The starting design was an antibody Fv directed at a DUF2795 domain-containing protein from Microbacterium.

Target sequence: MANDPVTRIELYYAIENAFTSPPTDAAALIAAAREHHARPEIIDVLGNLPEGEQFRRLRDVWEHFPDMPTGAVDTLKPTAEGQN

Starting design: VH: QVQLVQSGAEVKKPGASVKVSCKASGYVSTSLGVSWVRQAPGQGIEWMGWIDVSNGYTNYAQKVQGRVTMTTDRSTSTAYMDLRSLRSDDTAVYYCARNVFEKKPGYSGPVWKHVWGQGTTVTVSS VL: DVVMTQSPLSLPVTLGQPASISCRSSQSLLDFDGDTLLNWFQQRPGQSPRRLIYKASDRASGVPDRFSGSGSGTDFTLKISRVEAEDVGFYYCMQTYFASRTFGGGTKVEIK

Predicted structure:
Amino acid sequence: MANDPVTRIELYYAIENAFTSPPTDAAALIAAAREHHARPEIIDVLGNLPEGEQFRRLRDVWEHFPDMPTGAVDTLKPTAEGQN
Amino acid sequence: QVQLVQSGAEVKKPGASVKVSCKASGYVSTSLGVSWVRQAPGQGIEWMGWIDVSNGYTNYAQKVQGRVTMTTDRSTSTAYMDLRSLRSDDTAVYYCARNVFEKKPGYSGPVWKHVWGQGTTVTVSS
Amino acid sequence: DVVMTQSPLSLPVTLGQPASISCRSSQSLLDFDGDTLLNWFQQRPGQSPRRLIYKASDRASGVPDRFSGSGSGTDFTLKISRVEAEDVGFYYCMQTYFASRTFGGGTKVEIK
Repeated sequence: MANDPVTRIELYYAIENAFTSPPTDAAALIAAAREHHARPEIIDVLGNLPEGEQFRRLRDVWEHFPDMPTGAVDTLKPTAEGQN
Repeated sequence: QVQLVQSGAEVKKPGASVKVSCKASGYVSTSLGVSWVRQAPGQGIEWMGWIDVSNGYTNYAQKVQGRVTMTTDRSTSTAYMDLRSLRSDDTAVYYCARNVFEKKPGYSGPVWKHVWGQGTTVTVSS
Repeated sequence: DVVMTQSPLSLPVTLGQPASISCRSSQSLLDFDGDTLLNWFQQRPGQSPRRLIYKASDRASGVPDRFSGSGSGTDFTLKISRVEAEDVGFYYCMQTYFASRTFGGGTKVEIK
């Protein structure tokens, strides 16, 4: 039983709602991930973000994780409705 | 000023094991992985594997699957690569690589940079 | 694993002339948010590799503007507009689209 790596797709689904009124920050990203019921590994990843930094777009978060893999092999675009 | 400092050179006999360390100096964003590669004399770069610092998930290259273990210690910002059952064709320079952030006096935000360790020469000979 | 194929394997060049290195991936490296997760590394003789290009076309900090990357999907090119003596060494493409990273076989750049 292996822990799956955190991916850009998984992170996107966990935190997308924090960007409805940008800019946002690490605390708001963590709150959004908790509301999404994201696994603890997502919370741990977000805990690495600088506390005072503001994020205007999801891409600003990825600049801290440039080596984060994209996601599931067969998925090039998310189907957001499936993650409720 | 952030550096990845690897442990020193090793000379080993076939069948032995080697454990290479890779310590980050300074503040690091725990970018999600530490990559390990190696380069045999006169050859190209070969990816050995990757470890996710946040959860310990590992992904190893097929050629070393079963012989390698990668670990991290977040409290010391150190990654380790343990290669067992050494063979002469494991002779190589081993590198770690990751993204790091530097904390600078008077600077308001992190400075992202991609860094490599200095390399660790492992020689396997009878 | 994603196969990364570089050409040429060896590239003798004249100082001051352009150089071009090709890399093809066996699968698309374009992610859902529009980033192309392809890197270029330089390794000068006796040195650790350093990243030149990320996201197919973005220069890393401190990399001279004579280096440029282009391409999308599966076909990528690294160009050196005017080769200098310090550009001698090996060049590698590498994908980070998947957790299992893969490198191209490398291209040796040398002065004729």

All structures and binding effects described here were computed, not measured. Binder residues are marked HC (heavy chain) or LC (light chain), and unmarked residues belong to the target. Numbering runs sequentially along each chain and follows no antibody scheme.

The light chain's CDR-L1 loop sat around the target's Arg8, which formed salt bridges with LC Asp31 and LC Asp35 and lay against LC Phe32 and LC Leu37. In CDR-L3, LC Tyr97 paired its backbone with that of Thr70. The heavy chain reached Pro5, Glu41 and the stretch from His64 to Met68. Each candidate was made from the best design so far, called the parent, and compared with it.

## Candidate 1: LC F32E and LC Y97V

Together, LC F32E and LC Y97V yielded a much looser predicted binder. LC Phe32 had rested against Arg8, Ile9, Tyr12 and Pro78, and LC Tyr97 against Thr70. The candidate could not be placed reliably on the target. Losing aromatic surface probably hurt, but the effects of the replacements could not be separated. The parent was kept.

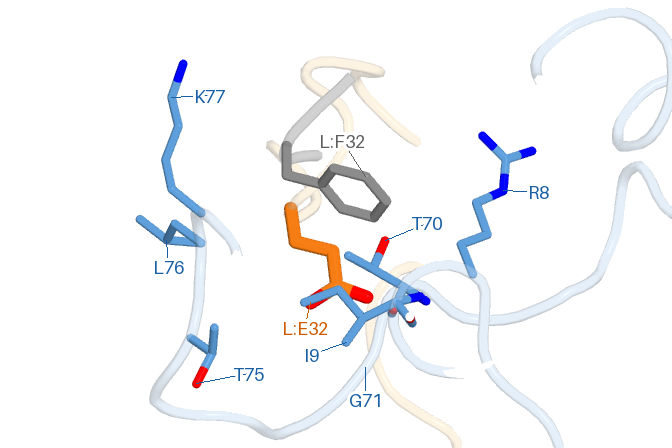
LC F32E laid onto the parent's pose, with the old side chain gray, the new one orange, and target residues including Arg8, Ile9 and Thr70 blue. In every panel, a dashed line is a polar contact in that particular model; the description keeps to bonds found in a majority of the models.

## Candidate 2: HC T30L

With HC T30L in the sequence, predicted affinity was far lower. HC Thr30 had only grazed Asn48, and the leucine version gave no dependable pose. So light a contact did not explain the drop, though a larger, nonpolar side chain may have disturbed the loop. The replacement was discarded.

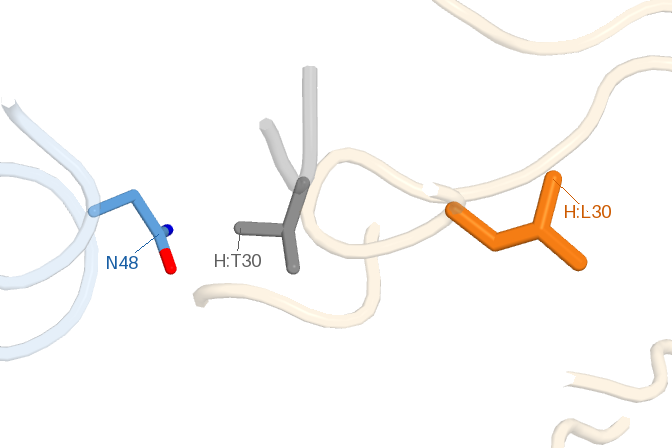
HC T30L laid onto the parent's pose, beside target Asn48.

## Candidate 3: LC L37V

Introducing LC L37V decreased the computed affinity. LC Leu37 had lain against Arg8, and with valine the binding arrangement became uncertain. Valine is also hydrophobic but is shorter, so it may have failed to reach the arginine. Leucine stayed.

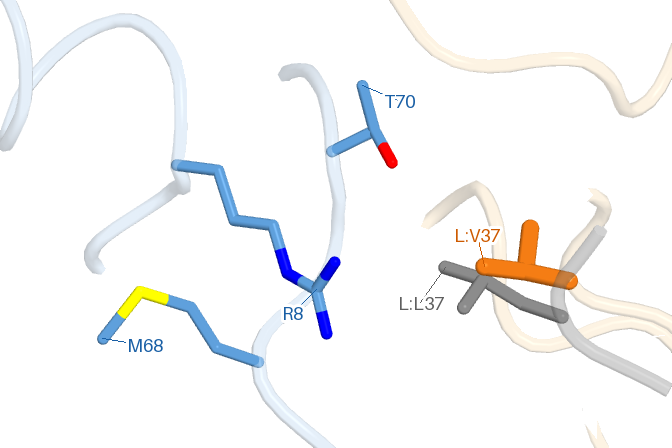
LC L37V with target Arg8, Met68 and Thr70.

## Candidate 4: LC F32L

The prediction was that LC F32L greatly weakened binding. No reliable pose remained once the ring against Arg8, Ile9, Tyr12 and Pro78 was gone. Hydrophobicity alone was apparently insufficient: an aromatic ring offers a flat face to arginine and tyrosine that leucine, like the earlier glutamate, lacks. The parent stood.

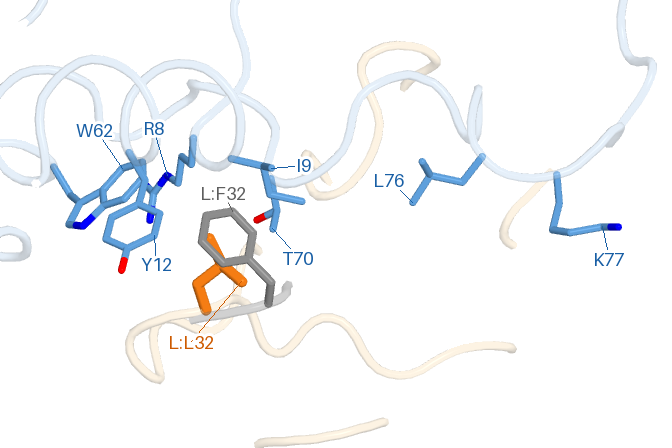
LC F32L with target residues including Arg8, Ile9, Tyr12 and Trp62.

## Candidate 5: HC G33I and LC D33T

Applying HC G33I and LC D33T yielded a tighter predicted binder. HC Gly33 had made no consistent contact, whereas the isoleucine leaned on Asp67. LC Asp33 had touched Arg59 and Trp62, with a backbone hydrogen bond to Arg59; the threonine retained only the Trp62 contact. Either the added packing or an uncharged neighbour for the tryptophan could have helped, and neither replacement was tried alone. This candidate became the parent.

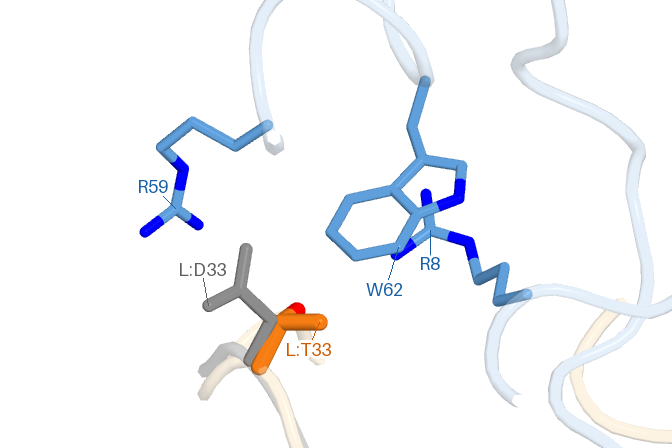
LC D33T with target Arg8, Arg59 and Trp62.

## Candidate 6: LC T33Y and LC D35P

Once LC T33Y and LC D35P were in place, modelled affinity was much lower. LC Thr33 had touched Trp62, and LC Asp35 had formed salt bridges with Arg8 and Arg59. The candidate had no trustworthy pose. Proline removes the charge and restricts the backbone, while tyrosine needs more room than threonine, so either could have upset the loop. Neither was retained.

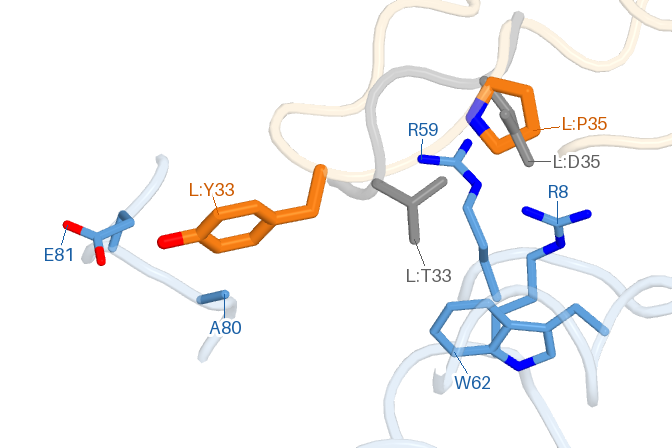
LC T33Y and LC D35P laid onto the parent's pose, with target residues including Arg8, Arg59 and Trp62.

## Candidate 7: LC D31G

Introducing LC D31G sharply decreased predicted affinity. LC Asp31 had paired its charge with Arg8 and touched Thr70, and without it the complex was poorly defined. Glycine offers the arginine no counter-charge and makes a loop more flexible, and both effects may have mattered. Aspartate stayed.

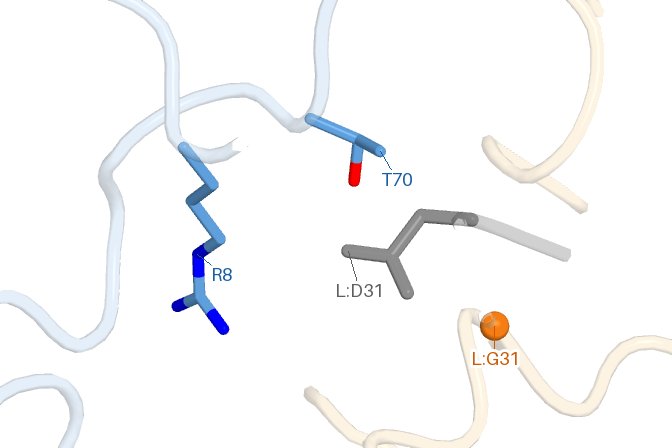
LC D31G with target Arg8 and Thr70.

## Candidate 8: HC T30S and LC A99F

HC T30S with LC A99F was predicted to weaken binding. The serine lost the contact that HC Thr30 made with Asn48. LC Phe99 kept alanine's contact with Pro69 and also reached Pro5 and Thr7, but the binder shifted, separating HC Leu32 from Phe65 and HC Asn55 from Glu41. The heavy-chain losses may have outweighed the new packing, though neither replacement could be singled out. The parent was kept.

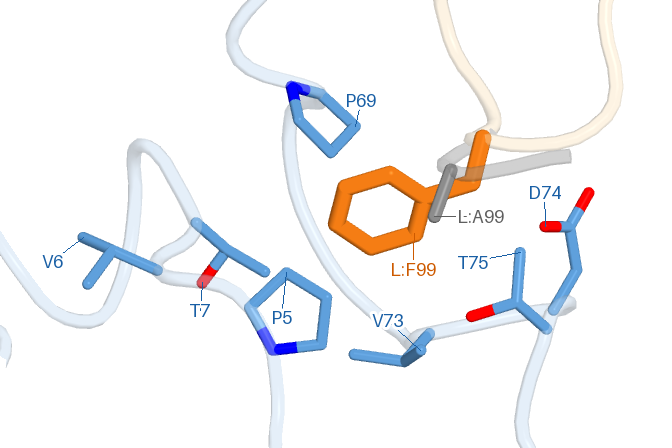
LC A99F with target residues including Pro5, Thr7 and Pro69.

## Candidate 9: HC I33R

HC I33R yielded a looser binder in the prediction. The arginine traded isoleucine's packing against Asp67 for a hydrogen bond to the Val6 backbone. Contacts appeared elsewhere, with Glu63, Thr70 and Arg59, while HC Leu32 left Phe65. No salt bridge to Asp67 formed, which suggested that the site suited compact packing better than a long, charged side chain. Isoleucine stayed.

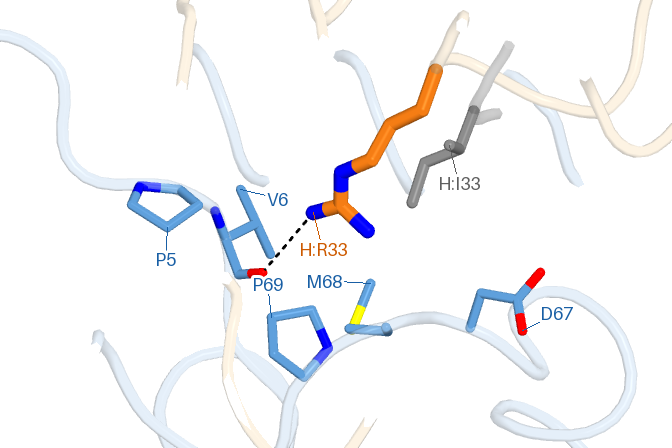
HC I33R with target residues including Val6, Asp67 and Met68.

## Candidate 10: HC S54N

With HC S54N, expected affinity was essentially unchanged. HC Ser54 had brushed Asp44, and the asparagine brushed Asp44 and Asn48. Exchanging small polar residues at the rim probably altered little, and the parent was retained.

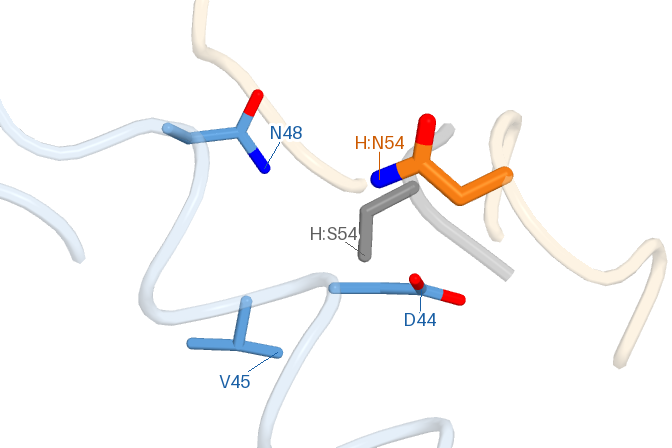
HC S54N with target Asp44, Val45 and Asn48.

## Candidate 11: HC L32D

Introducing HC L32D greatly decreased the computed affinity. In the parent, HC Leu32 nestled against Val45 and Phe65; the aspartate version found no convincing placement. Burying a charge against these nonpolar side chains would probably cost it its surrounding water with little in return. The replacement was dropped.

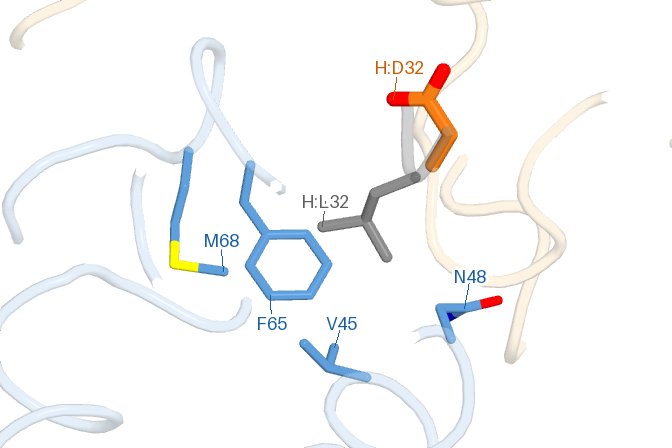
HC L32D laid onto the parent's pose, with target Val45, Asn48, Phe65 and Met68.

## Candidate 12: LC A60D

The prediction was that LC A60D strengthened binding. Neither side chain made a lasting contact with the target, yet the pose moved. HC Leu32 gained contact with Asn48 and HC Pro110 with Glu63, LC Asp31 formed a hydrogen bond to Thr70, and LC Arg51 lost its salt bridge with Asp67. The benefit seemed indirect, and the contacts did not reveal what caused the shift. This candidate became the parent.

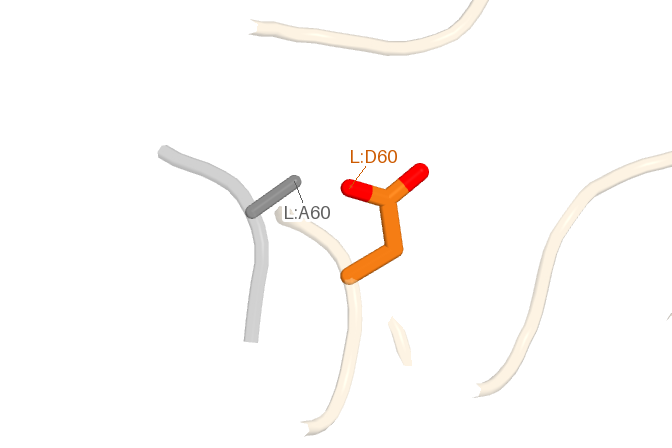
LC A60D, with no target residue close enough to be drawn.

## Candidate 13: HC H114L

HC H114L, applied to this parent, yielded a looser predicted binder. Neither histidine nor leucine steadily touched the target, so the contacts gave no explanation. An effect on the shape of CDR-H3 was one possibility. Histidine stayed.

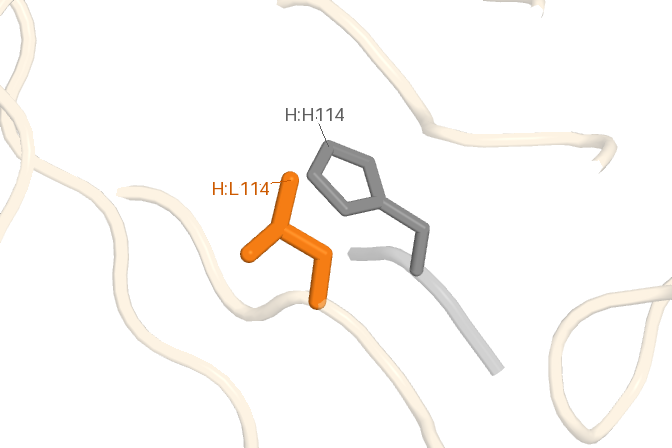
HC H114L, with no target residue within drawing range.

## Candidate 14: LC D31Q

Once LC D31Q was in the sequence, modelled affinity was far lower. LC Asp31 had held Arg8 by a salt bridge and Thr70 by a hydrogen bond, and glutamine left the pose unresolved. Glutamine can form hydrogen bonds but is longer and neutral. Taken with the glycine result, this pointed to a need for a short acidic side chain. The parent stood.

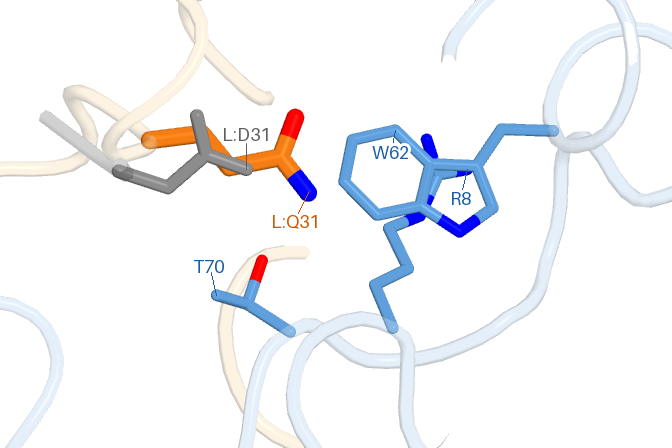
LC D31Q with target Arg8, Trp62 and Thr70.

## Candidate 15: HC D52K

Introducing HC D52K increased predicted affinity. Old and new side chains alike only grazed Val45, and the changes came elsewhere. HC Leu32 moved from Asn48 and Phe65 to Pro66 and Asp67, HC Ile33 gained a backbone hydrogen bond to Asp67, and LC Thr33 lost one to Arg59. Because this CDR-H2 loop faced Glu41 and Asp44, reversing the charge may have eased repulsion, although the lysine formed no salt bridge with the target. The candidate became the parent.

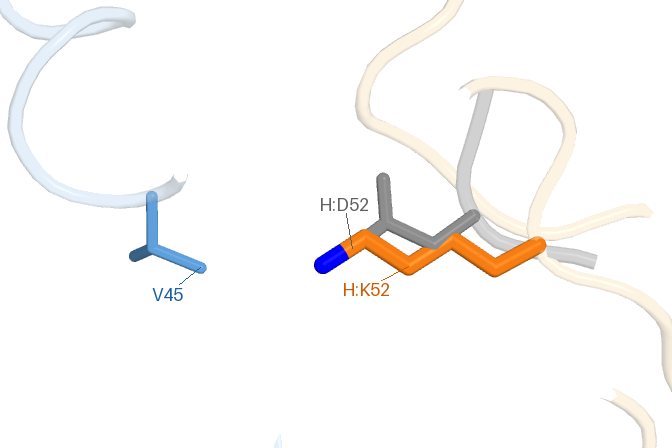
HC D52K beside target Val45.

## Candidate 16: HC Y57S and LC Y97D

HC Y57S with LC Y97D was predicted to weaken binding greatly. HC Tyr57 had lain against Asn3 and Glu41, hydrogen bonding to the latter, whereas serine scarcely reached Asn3. LC Asp97 kept the backbone pairing with Thr70, lost that with Gly71, and added a hydrogen bond to Thr70 and a salt bridge with Lys77. The binder shifted, and CDR-L1 lost some of its hold on Arg8 and Thr70. The new polar contacts apparently could not make up for the missing rings, though each replacement's share was unknown. Both were discarded.

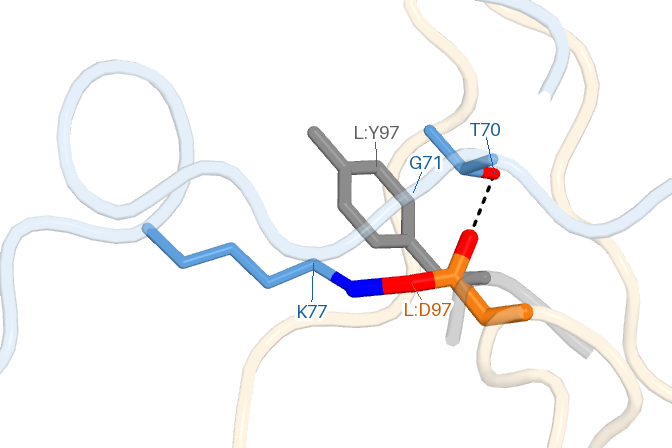
LC Y97D with target Thr70, Gly71 and Lys77.

## Candidate 17: HC P105E

HC P105E yielded a binder predicted to be about equivalent to the parent. Neither residue engaged the target consistently. HC Lys104 gained a salt bridge with Glu53, and LC Thr33 a backbone hydrogen bond to Arg59, but such bonds may add little where water competes for them. Proline was retained.

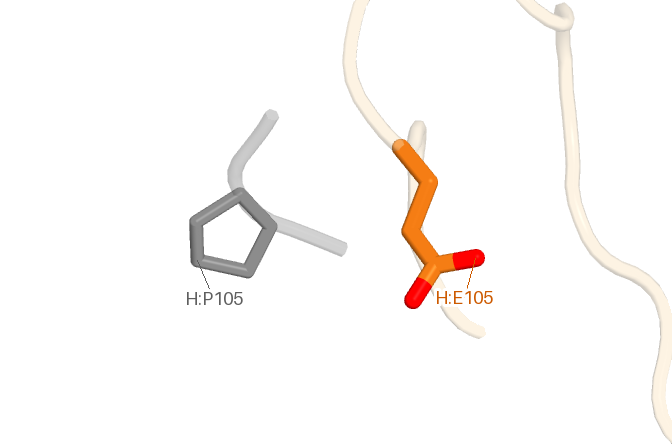
HC P105E with the parent laid onto the new pose and no target residue near enough to be drawn.

## Candidate 18: HC F101E

With HC F101E, computed affinity was much lower. HC Phe101 had touched His64 in the starting design but had no stable target contact in the parent, nor did the glutamate make any. The pose shifted, pulling HC Leu32 off Pro66 and Asp67 and breaking the backbone hydrogen bond from HC Ile33 to Asp67. The ring may have braced the heavy-chain loops from within. The parent was kept.

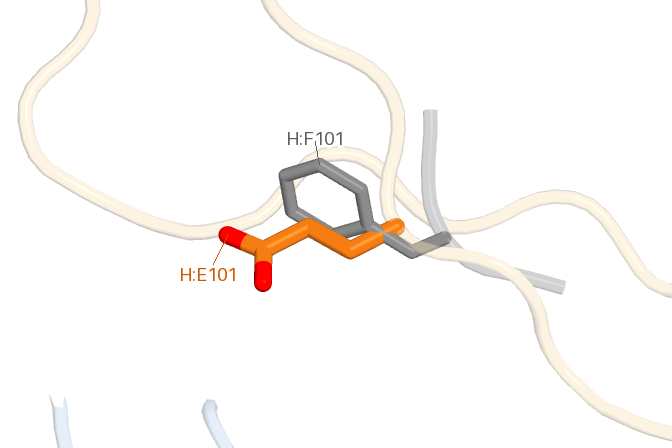
HC F101E, with no target residue close enough to be shown.

## The resulting design and what the target favored

The best design was candidate 15, which carried HC G33I, HC D52K, LC D33T and LC A60D. It was predicted to bind far better than the starting design, and its interface was modelled with confidence.

Final design: VH: QVQLVQSGAEVKKPGASVKVSCKASGYVSTSLIVSWVRQAPGQGIEWMGWIKVSNGYTNYAQKVQGRVTMTTDRSTSTAYMDLRSLRSDDTAVYYCARNVFEKKPGYSGPVWKHVWGQGTTVTVSS VL: DVVMTQSPLSLPVTLGQPASISCRSSQSLLDFTGDTLLNWFQQRPGQSPRRLIYKASDRDSGVPDRFSGSGSGTDFTLKISRVEAEDVGFYYCMQTYFASRTFGGGTKVEIK

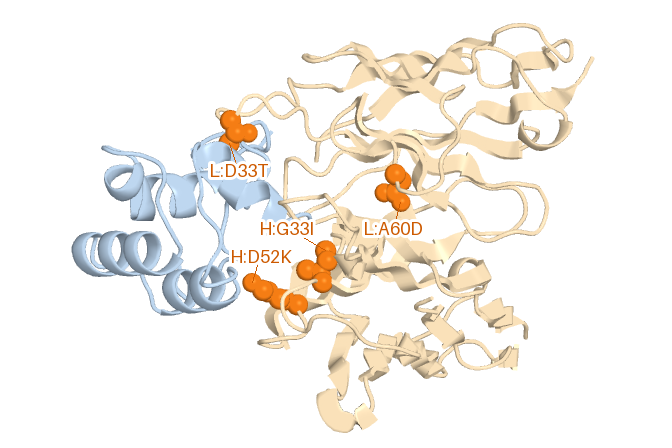
The whole final complex, with the target pale blue, the binder pale orange, and the side chains that differ from the start as orange spheres.

The predictions favored surrounding Arg8 with both charge and packing: short acidic side chains at LC 31 and probably LC 35, an aromatic ring at LC 32, and leucine's reach at LC 37. Further along the target, LC Tyr97, LC Phe98 and LC Ala99 followed the loop from Thr70 to Asp74 through packing and backbone hydrogen bonds.

On the heavy chain, they favored nonpolar side chains at HC 32 and HC 33 against Pro66 and Asp67, with HC Asn99, HC Pro110 and HC Trp112 also holding the stretch from Glu63 to Asp67. Lysine was preferred to aspartate at HC 52, and aspartate to alanine at LC 60, both apparently for indirect reasons. Support for threonine at LC 33 and the tyrosines at HC 57 and LC 97 came only from paired replacements.

The predictions argued against removing acid or aromatic packing near Arg8, placing aspartate at HC 32 or arginine at HC 33, and treating HC Thr30, HC Phe101 or HC His114 as free to change simply because they had little contact with the target.